Varying a minibinder against a HicB family protein

The target is a bacterial HicB family protein, modelled with this sequence: MAKDLDYYLNLNWTLIEGEDLDFEGNPYHYIEIKEIPSFAFCAKTIEKARENYKKQLKLSLMIMLEEGEEIVEPGQGDDDDEDWESLCPGG

The starting minibinder is: SERRAIRRATRESKRRLQEAVERGEESDAILAVEAAFGRILIERYREELSEDIIETAEEVVEAYDNGDASRVEDALKELIDLLIEALEA

Structure prediction before any mutation:
Amino acid sequence: MAKDLDYYLNLNWTLIEGEDLDFEGNPYHYIEIKEIPSFAFCAKTIEKARENYKKQLKLSLMIMLEEGEEIVEPGQGDDDDEDWESLCPGG
Amino acid sequence: SERRAIRRATRESKRRLQEAVERGEESDAILAVEAAFGRILIERYREELSEDIIETAEEVVEAYDNGDASRVEDALKELIDLLIEALEA
């Protein structure tokens, strides 16, 4: 009923997976969440990222909820018509 | 207070990540933001945070400075656990 921490933790977040190199040239994997652009989680393997990102997401959500920050839900702020334009640089 | 310090540090780190994404430096910024999060806790909020949190934040920063990405990951995971525990207390 009420949207609490458990509600947001169980949403079908859109994970954006990527790879990059650390400062020694070793590969690492990251997960970002489309609906939460300030969120990112890095791990040595994609499996570790997928297993462990939820703790960091929990911390972020706890703070967002305590401060009353708007949380964009999956499917709410990613629609094709109007919000798709927000992915374009500058317009 | 400890809760306030955690909240402010997390918001600052979140803001820096958003700025890096807007500049198109997303991949390089992720590791730097994680180290900056630890550094913010240490440099701005040391006196408001438990010693366990500070010691773990120092490990994150030290691992980053040494180029040990695996250790950054492990230490950051521990730091997040401590922060959640503090917020739930």

Every structure and binding outcome here is a computer prediction, not a measurement.

The first design is I30L, in the binder's second helix. The starting binder has no reliable placement on the target, so I30 has no contacts to describe. Does I30L leave predicted binding intact?

Result: No, it impairs it. Leucine is just as hydrophobic as isoleucine and only branches differently, but the placement remains uncertain and offers no explanation. The start stays the incumbent, meaning the best design so far and the one each new variant is built on.

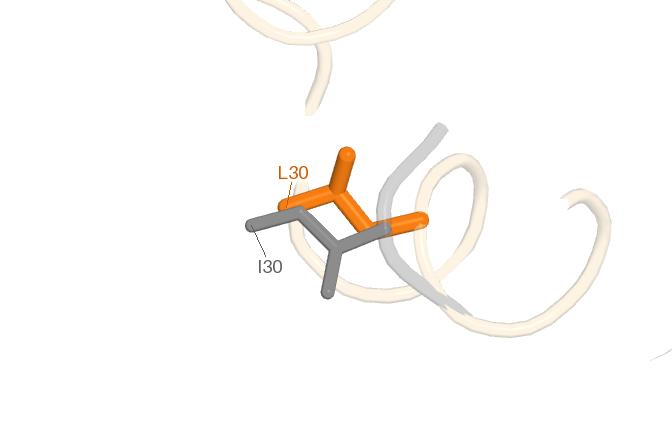
I30L with the old binder overlaid on the new pose, the old side chain gray and the new one orange; target residues, blue in other close-ups, are too distant to draw. The close-ups each come from a single predicted structure, whose polar contacts are dashed; the description keeps to bonds found in a majority of the models.

R11H replaces a long, positive arginine in the binder's first helix, also without a known partner, with a shorter, mostly neutral histidine. Is this variant predicted to be a stronger binder?

Result: No, it is predicted to be weaker. It does not settle on the target either, so the loss cannot be traced to a contact.

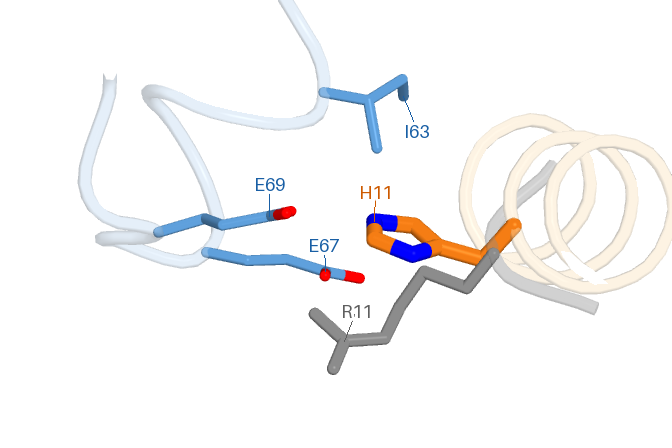
Binder swap R11H with target residues I63, E67 and E69.

I6A trims a hydrophobic side chain in the first helix, its contacts likewise unknown, down to a methyl group. Would it compromise the binder's hold on the target?

Result: Yes, the modelled hold loosens. Alanine generally suits helices, but without a dependable complex the cause of the decline stays open.

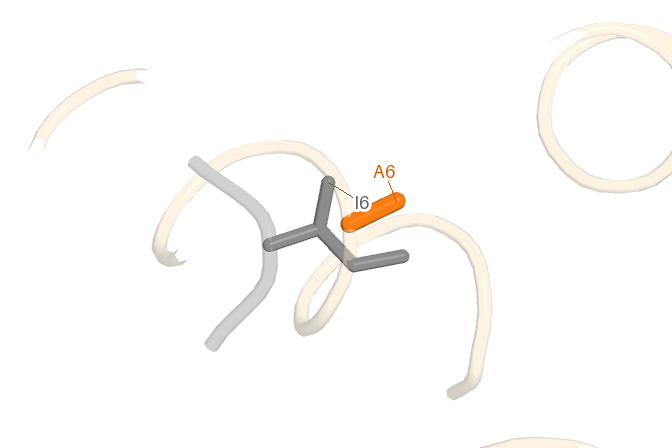
Binder swap I6A, with no target residue near enough to draw.

L17Y + A69Y puts tyrosines in the binder's first and fourth helices, replacing nonpolar residues with no established target partners. What should we expect the pair to do to binding strength?

Result: Weaken it, according to the prediction. The added rings bring no well-defined binding position, and the effects of the two swaps cannot be separated.

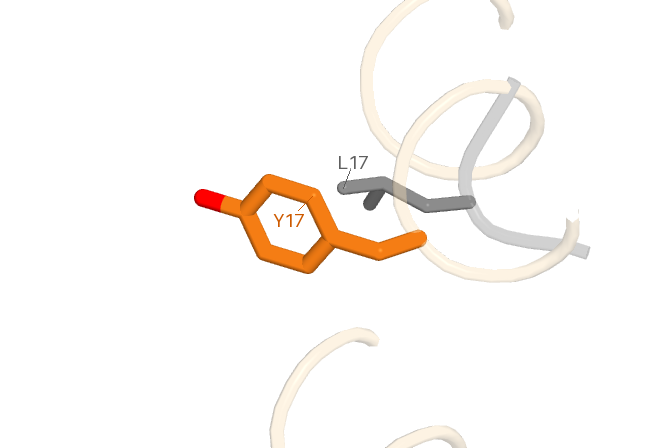
L17Y with the old binder overlaid on the new pose and no target residue within drawing range.

D68F + I84Y puts aromatic rings in place of a loop aspartate and a fourth-helix isoleucine, neither with assignable contacts. Does it bring about stronger predicted binding than the incumbent's?

Result: No, predicted binding weakens. The complex is again too uncertain to say why, and the starting sequence remains the incumbent.

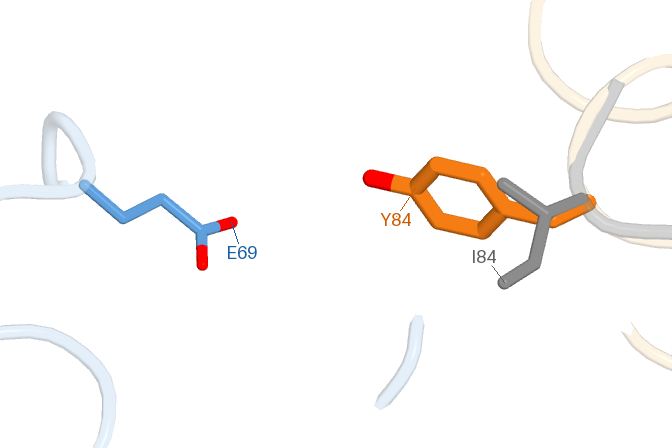
I84Y near target E69, with the old binder overlaid on the new pose.

D28L exchanges a negative aspartate in the second helix, with no known target contact, for a hydrophobic leucine. Would dropping this design mean missing a better binder?

Result: Yes, it is predicted to bind far better and becomes the incumbent. The binder now takes up a well-defined position, with L28 resting against target D22 and F23. An aspartate there would probably be repelled by D22 and make a poor partner for the ring of F23. Leucine plausibly solves both problems by removing the charge and supplying nonpolar surface.

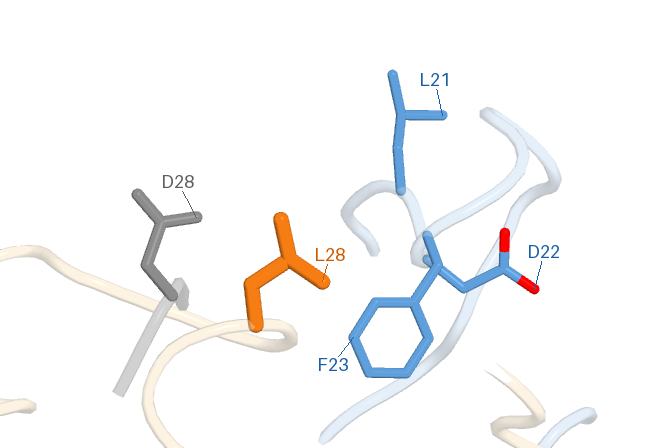
D28L beside target L21, D22 and F23, with the old binder overlaid on the new pose.

With L28 in place, I80Y + L83I alters the binder's fourth helix. I80 lies against K55, Q56 and L59 on a target helix, and L83 also touches L59. Does the pair leave binding intact?

Result: No, predicted binding falls sharply, and the binder no longer docks reliably. Tyrosine may be too bulky for this spot, or isoleucine's branching may spoil the fit around target L59. Either swap or both could be responsible, and neither is kept.

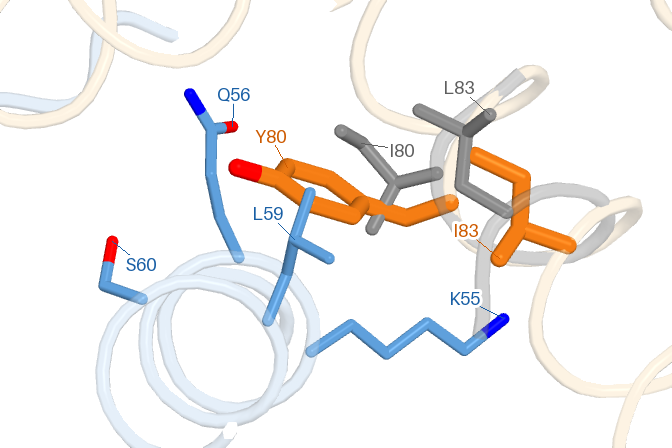
I80Y + L83I with target K55, Q56, L59 and S60, the variant overlaid on the earlier design's pose.

D81E lengthens an acidic side chain in the fourth helix by one carbon. The original aspartate touches target K55 and forms a salt bridge, a pairing of opposite charges, with it. Is the variant a stronger binder?

Result: No, it is predicted to bind about as well, and D81 stays. E81 makes no consistent target contact, while binder D74 gains a salt bridge to target K48. The new bridge may offset the lost one, or the original may contribute little.

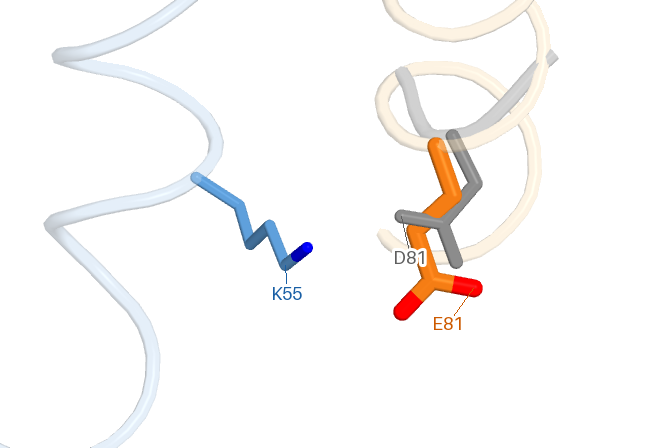
Binder swap D81E with target K55.

K14Q + K77D replaces two of the binder's lysines. K14, in the first helix, touches and hydrogen bonds to target S38, while K77, in the fourth, only grazes target N52 and K55. Would the pair compromise the binder's hold?

Result: Unlikely; the predicted hold tightens, and both swaps join D28L in the incumbent. Q14 still touches S38, without the hydrogen bond, and D77 forms a salt bridge with target K55. Target K48 also gains packing from binder E73 and a salt bridge from binder D74. Turning a like charge near K55 into an opposite one is an appealing explanation, although neither swap is tested alone.

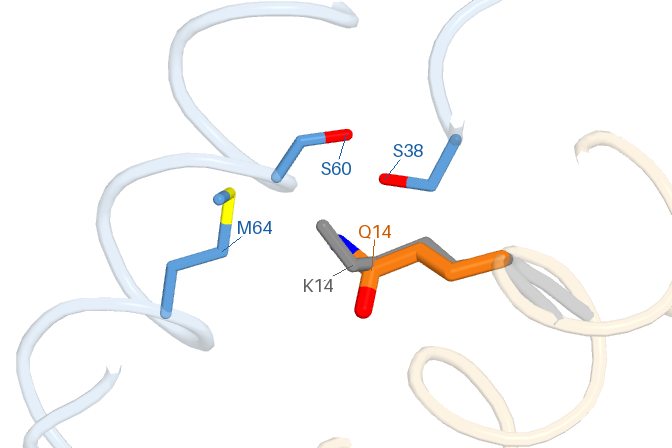
Binder swap K14Q with target S38, S60 and M64.

E73Y + L83W brings two large rings into the fourth helix. Binder E73 hydrogen bonds to target Y28 and the backbone of K44, touches A43 and K48, and forms a salt bridge with K48. Binder L83 sits against target L59. What should we expect this to do to binding strength?

Result: Weaken it greatly, the prediction says, so the incumbent stands. Y73 hydrogen bonds to target D22 and touches Y28, C42 and K44, while W83 still meets L59. Binder S27 and L31 gain contacts, but binder R3, Q18 and V21 lose their packing against target E66, P37 and E32, respectively. Losing the glutamate's polar network may be costly, and either ring could shift the binder enough to loosen its first helix.

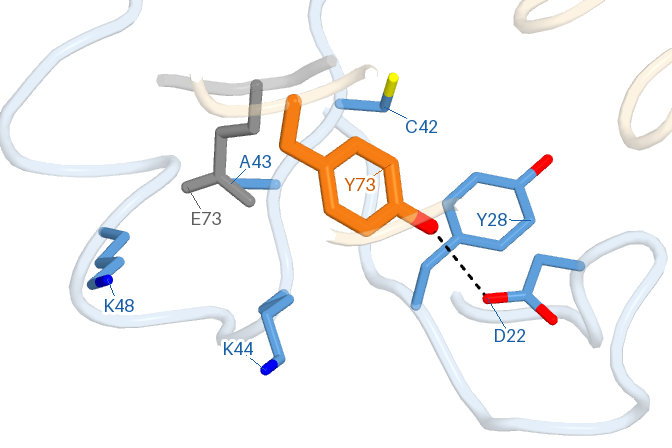
Binder swap E73Y among target D22, Y28, C42, A43, K44 and K48.

Q18T + V21W shrinks one side chain in the first helix and enlarges another. Q18 rests on the target loop at P37 and S38, and V21 touches E32 on a target strand. Does the pair bring about stronger binding than the incumbent's?

Result: No, computed binding weakens. T18 only brushes S38, and W21 finds no partner beyond E32. Binder I80 gains contact with target Q56, but binder S27 and L87 lose target Y28 and I63, respectively. Such scattered changes suggest a less favorable seating of the whole binder, which cannot be pinned on one swap.

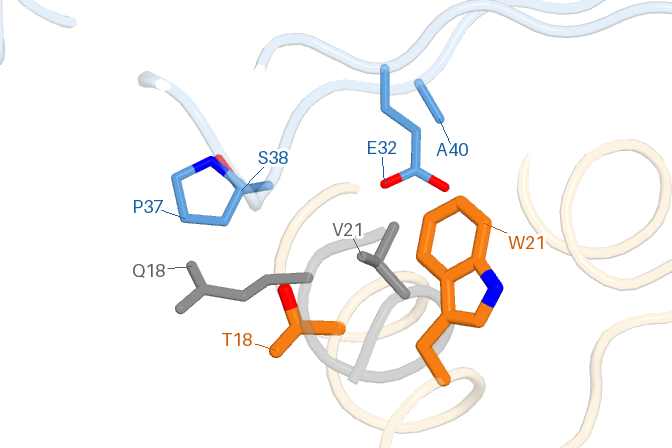
Binder swaps Q18T + V21W with target E32, P37, S38 and A40.

D81G removes the fourth-helix side chain that touches target K55 and pairs with its charge. Would leaving this design out mean missing a better binder?

Result: No, predicted binding is about the same, and the swap is not carried forward. G81 hardly reaches K55, binder D77 now packs against that lysine, and binder L87 loses target I63. Since both glutamate and glycine give up the salt bridge at little cost, D81 appears dispensable.

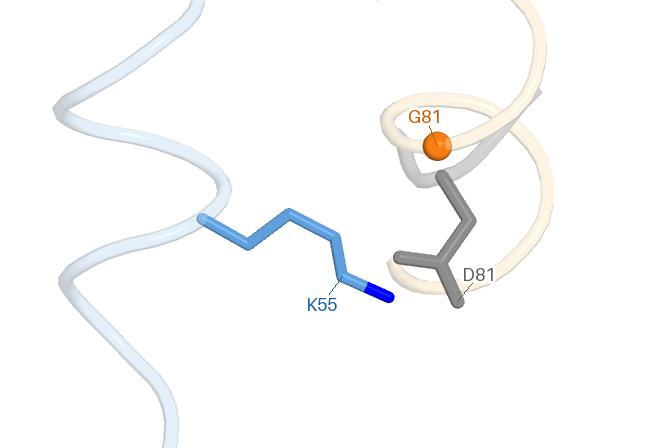
Binder swap D81G with target K55.

S27V replaces a small polar residue in the second helix with a branched, nonpolar one. The serine touches target D20 and Y28 and hydrogen bonds to the backbone of Y28. Does the swap leave binding intact?

Result: Yes, and predicted binding improves, making this the incumbent. V27 nestles against target D20, L21 and Y28, and its backbone hydrogen bonds to D20. The backbone of binder S70 gains a hydrogen bond to target Y28, while binder L31 loses touch with that tyrosine. Fuller packing against the target's strands probably outweighs the serine's lost bond.

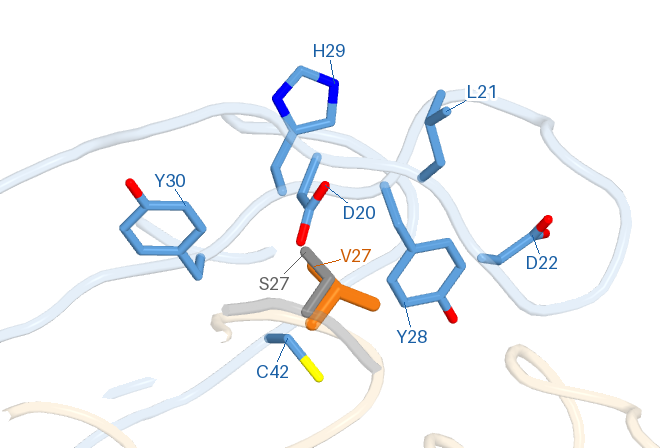
Binder swap S27V with target D20, L21, D22, Y28, H29, Y30 and C42.

A69V enlarges a small residue at the start of the fourth helix. The alanine fits against target D22, F23 and Y28, and its backbone hydrogen bonds to Y28. Is the variant a stronger binder?

Result: No, it is modelled as weaker, so A69 stays. V69 still touches D22 and Y28 but loses both F23 and the hydrogen bond. The site seems to favor a small side chain that lets the backbone come close.

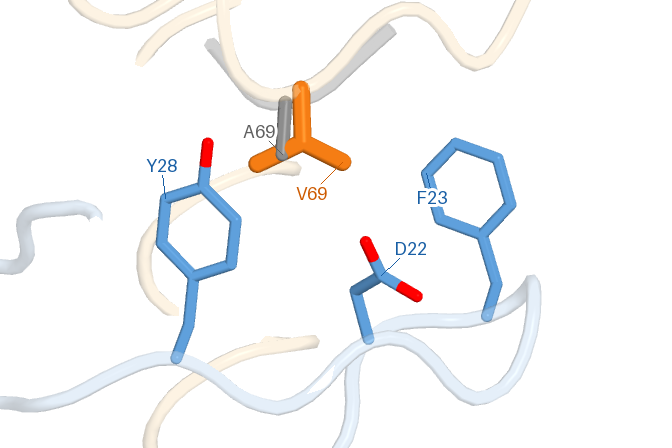
Binder swap A69V with target D22, F23 and Y28.

Q18F puts an aromatic ring in the first helix, where glutamine lies against target P37 and S38. Would it compromise the binder's hold?

Result: Unlikely; the predicted hold stays about the same, and the incumbent keeps Q18. F18 touches the same loop residues. Elsewhere, contact with target C42 passes from binder L31 to V27, and binder E26 trades one negative target neighbor, E32, for another, D20. These look like even exchanges.

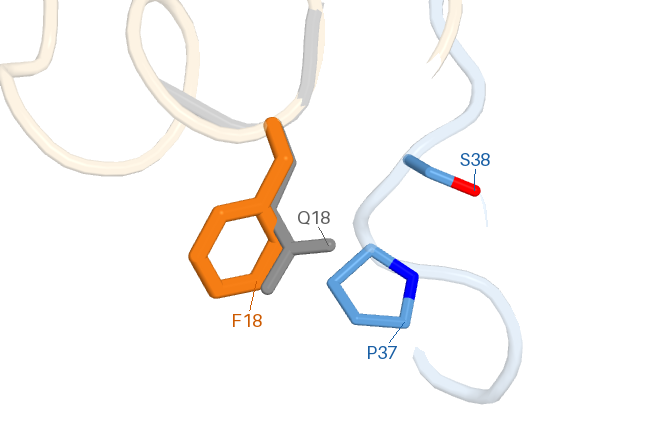
Binder swap Q18F with target P37 and S38.

Q14D + I84R adds a negative charge to the first helix and a positive one to the fourth. Q14 touches target S38, and I84 is tucked against target K55, K58, L59 and M62. What should we expect the pair to do to binding strength?

Result: Weaken it severely in the prediction, which no longer places the binder reliably. Arginine beside two target lysines could bring repulsion and disrupt hydrophobic packing. Aspartate is shorter than glutamine and less suited to a helix, so it may share the blame.

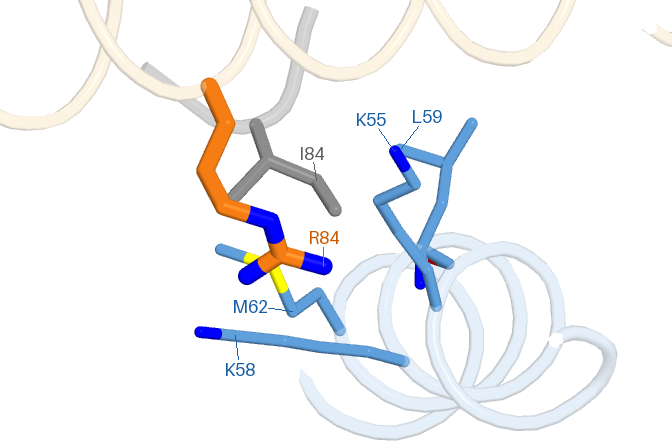
I84R with target K55, K58, L59 and M62, the variant overlaid on the earlier design's pose.

The best design overall is K14Q + S27V + D28L + K77D, which has a confidently modelled interface and is predicted to bind far better than the start. Its sequence is: SERRAIRRATRESQRRLQEAVERGEEVLAILAVEAAFGRILIERYREELSEDIIETAEEVVEAYDNGDASRVEDALDELIDLLIEALEA

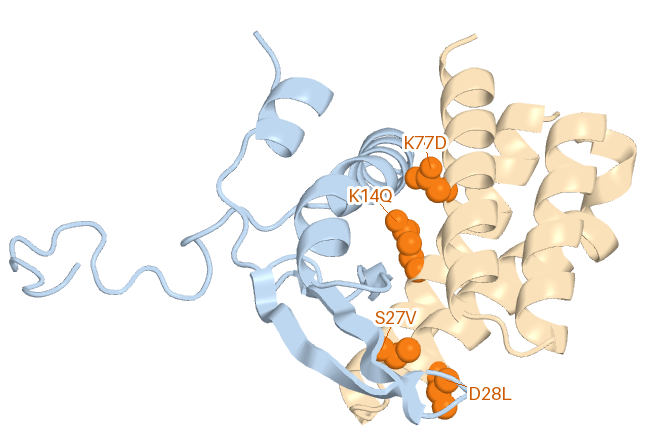
The whole final complex, with the target pale blue, the binder pale orange and the side chains that differ from the start as orange spheres.

So what does this target want? The predictions most clearly favor nonpolar side chains early in the binder's second helix, each supported by a single swap: leucine at 28 against target D22 and F23, and valine at 27 against target D20, L21 and Y28. Binder I30 and L31 extend that patch over target C42. Nearby, binder position 69 does better with alanine than valine.

Along the fourth helix, the predictions favor acids facing target lysines, with binder E73 at K48 and D77 at K55. They also favor retaining the aliphatic I80, L83 and I84 around target L59. These preferences rest on modelled contacts and paired swaps, so each is less certain. In the first helix, binder R3, R7 and R11 form salt bridges with the target's acidic patch of E66, E67 and E69, which suggests keeping them positive. Binder position 81 is tolerant, and position 18 accepts phenylalanine without a clear gain.

The predictions argue against an acid at binder position 28 and, more tentatively, against positive charges at 77 and 84, where they would face target lysines. They also discourage crowding the interface: every pair that puts a large aromatic ring at binder position 21, 69, 73, 80, 83 or 84 lowers predicted binding.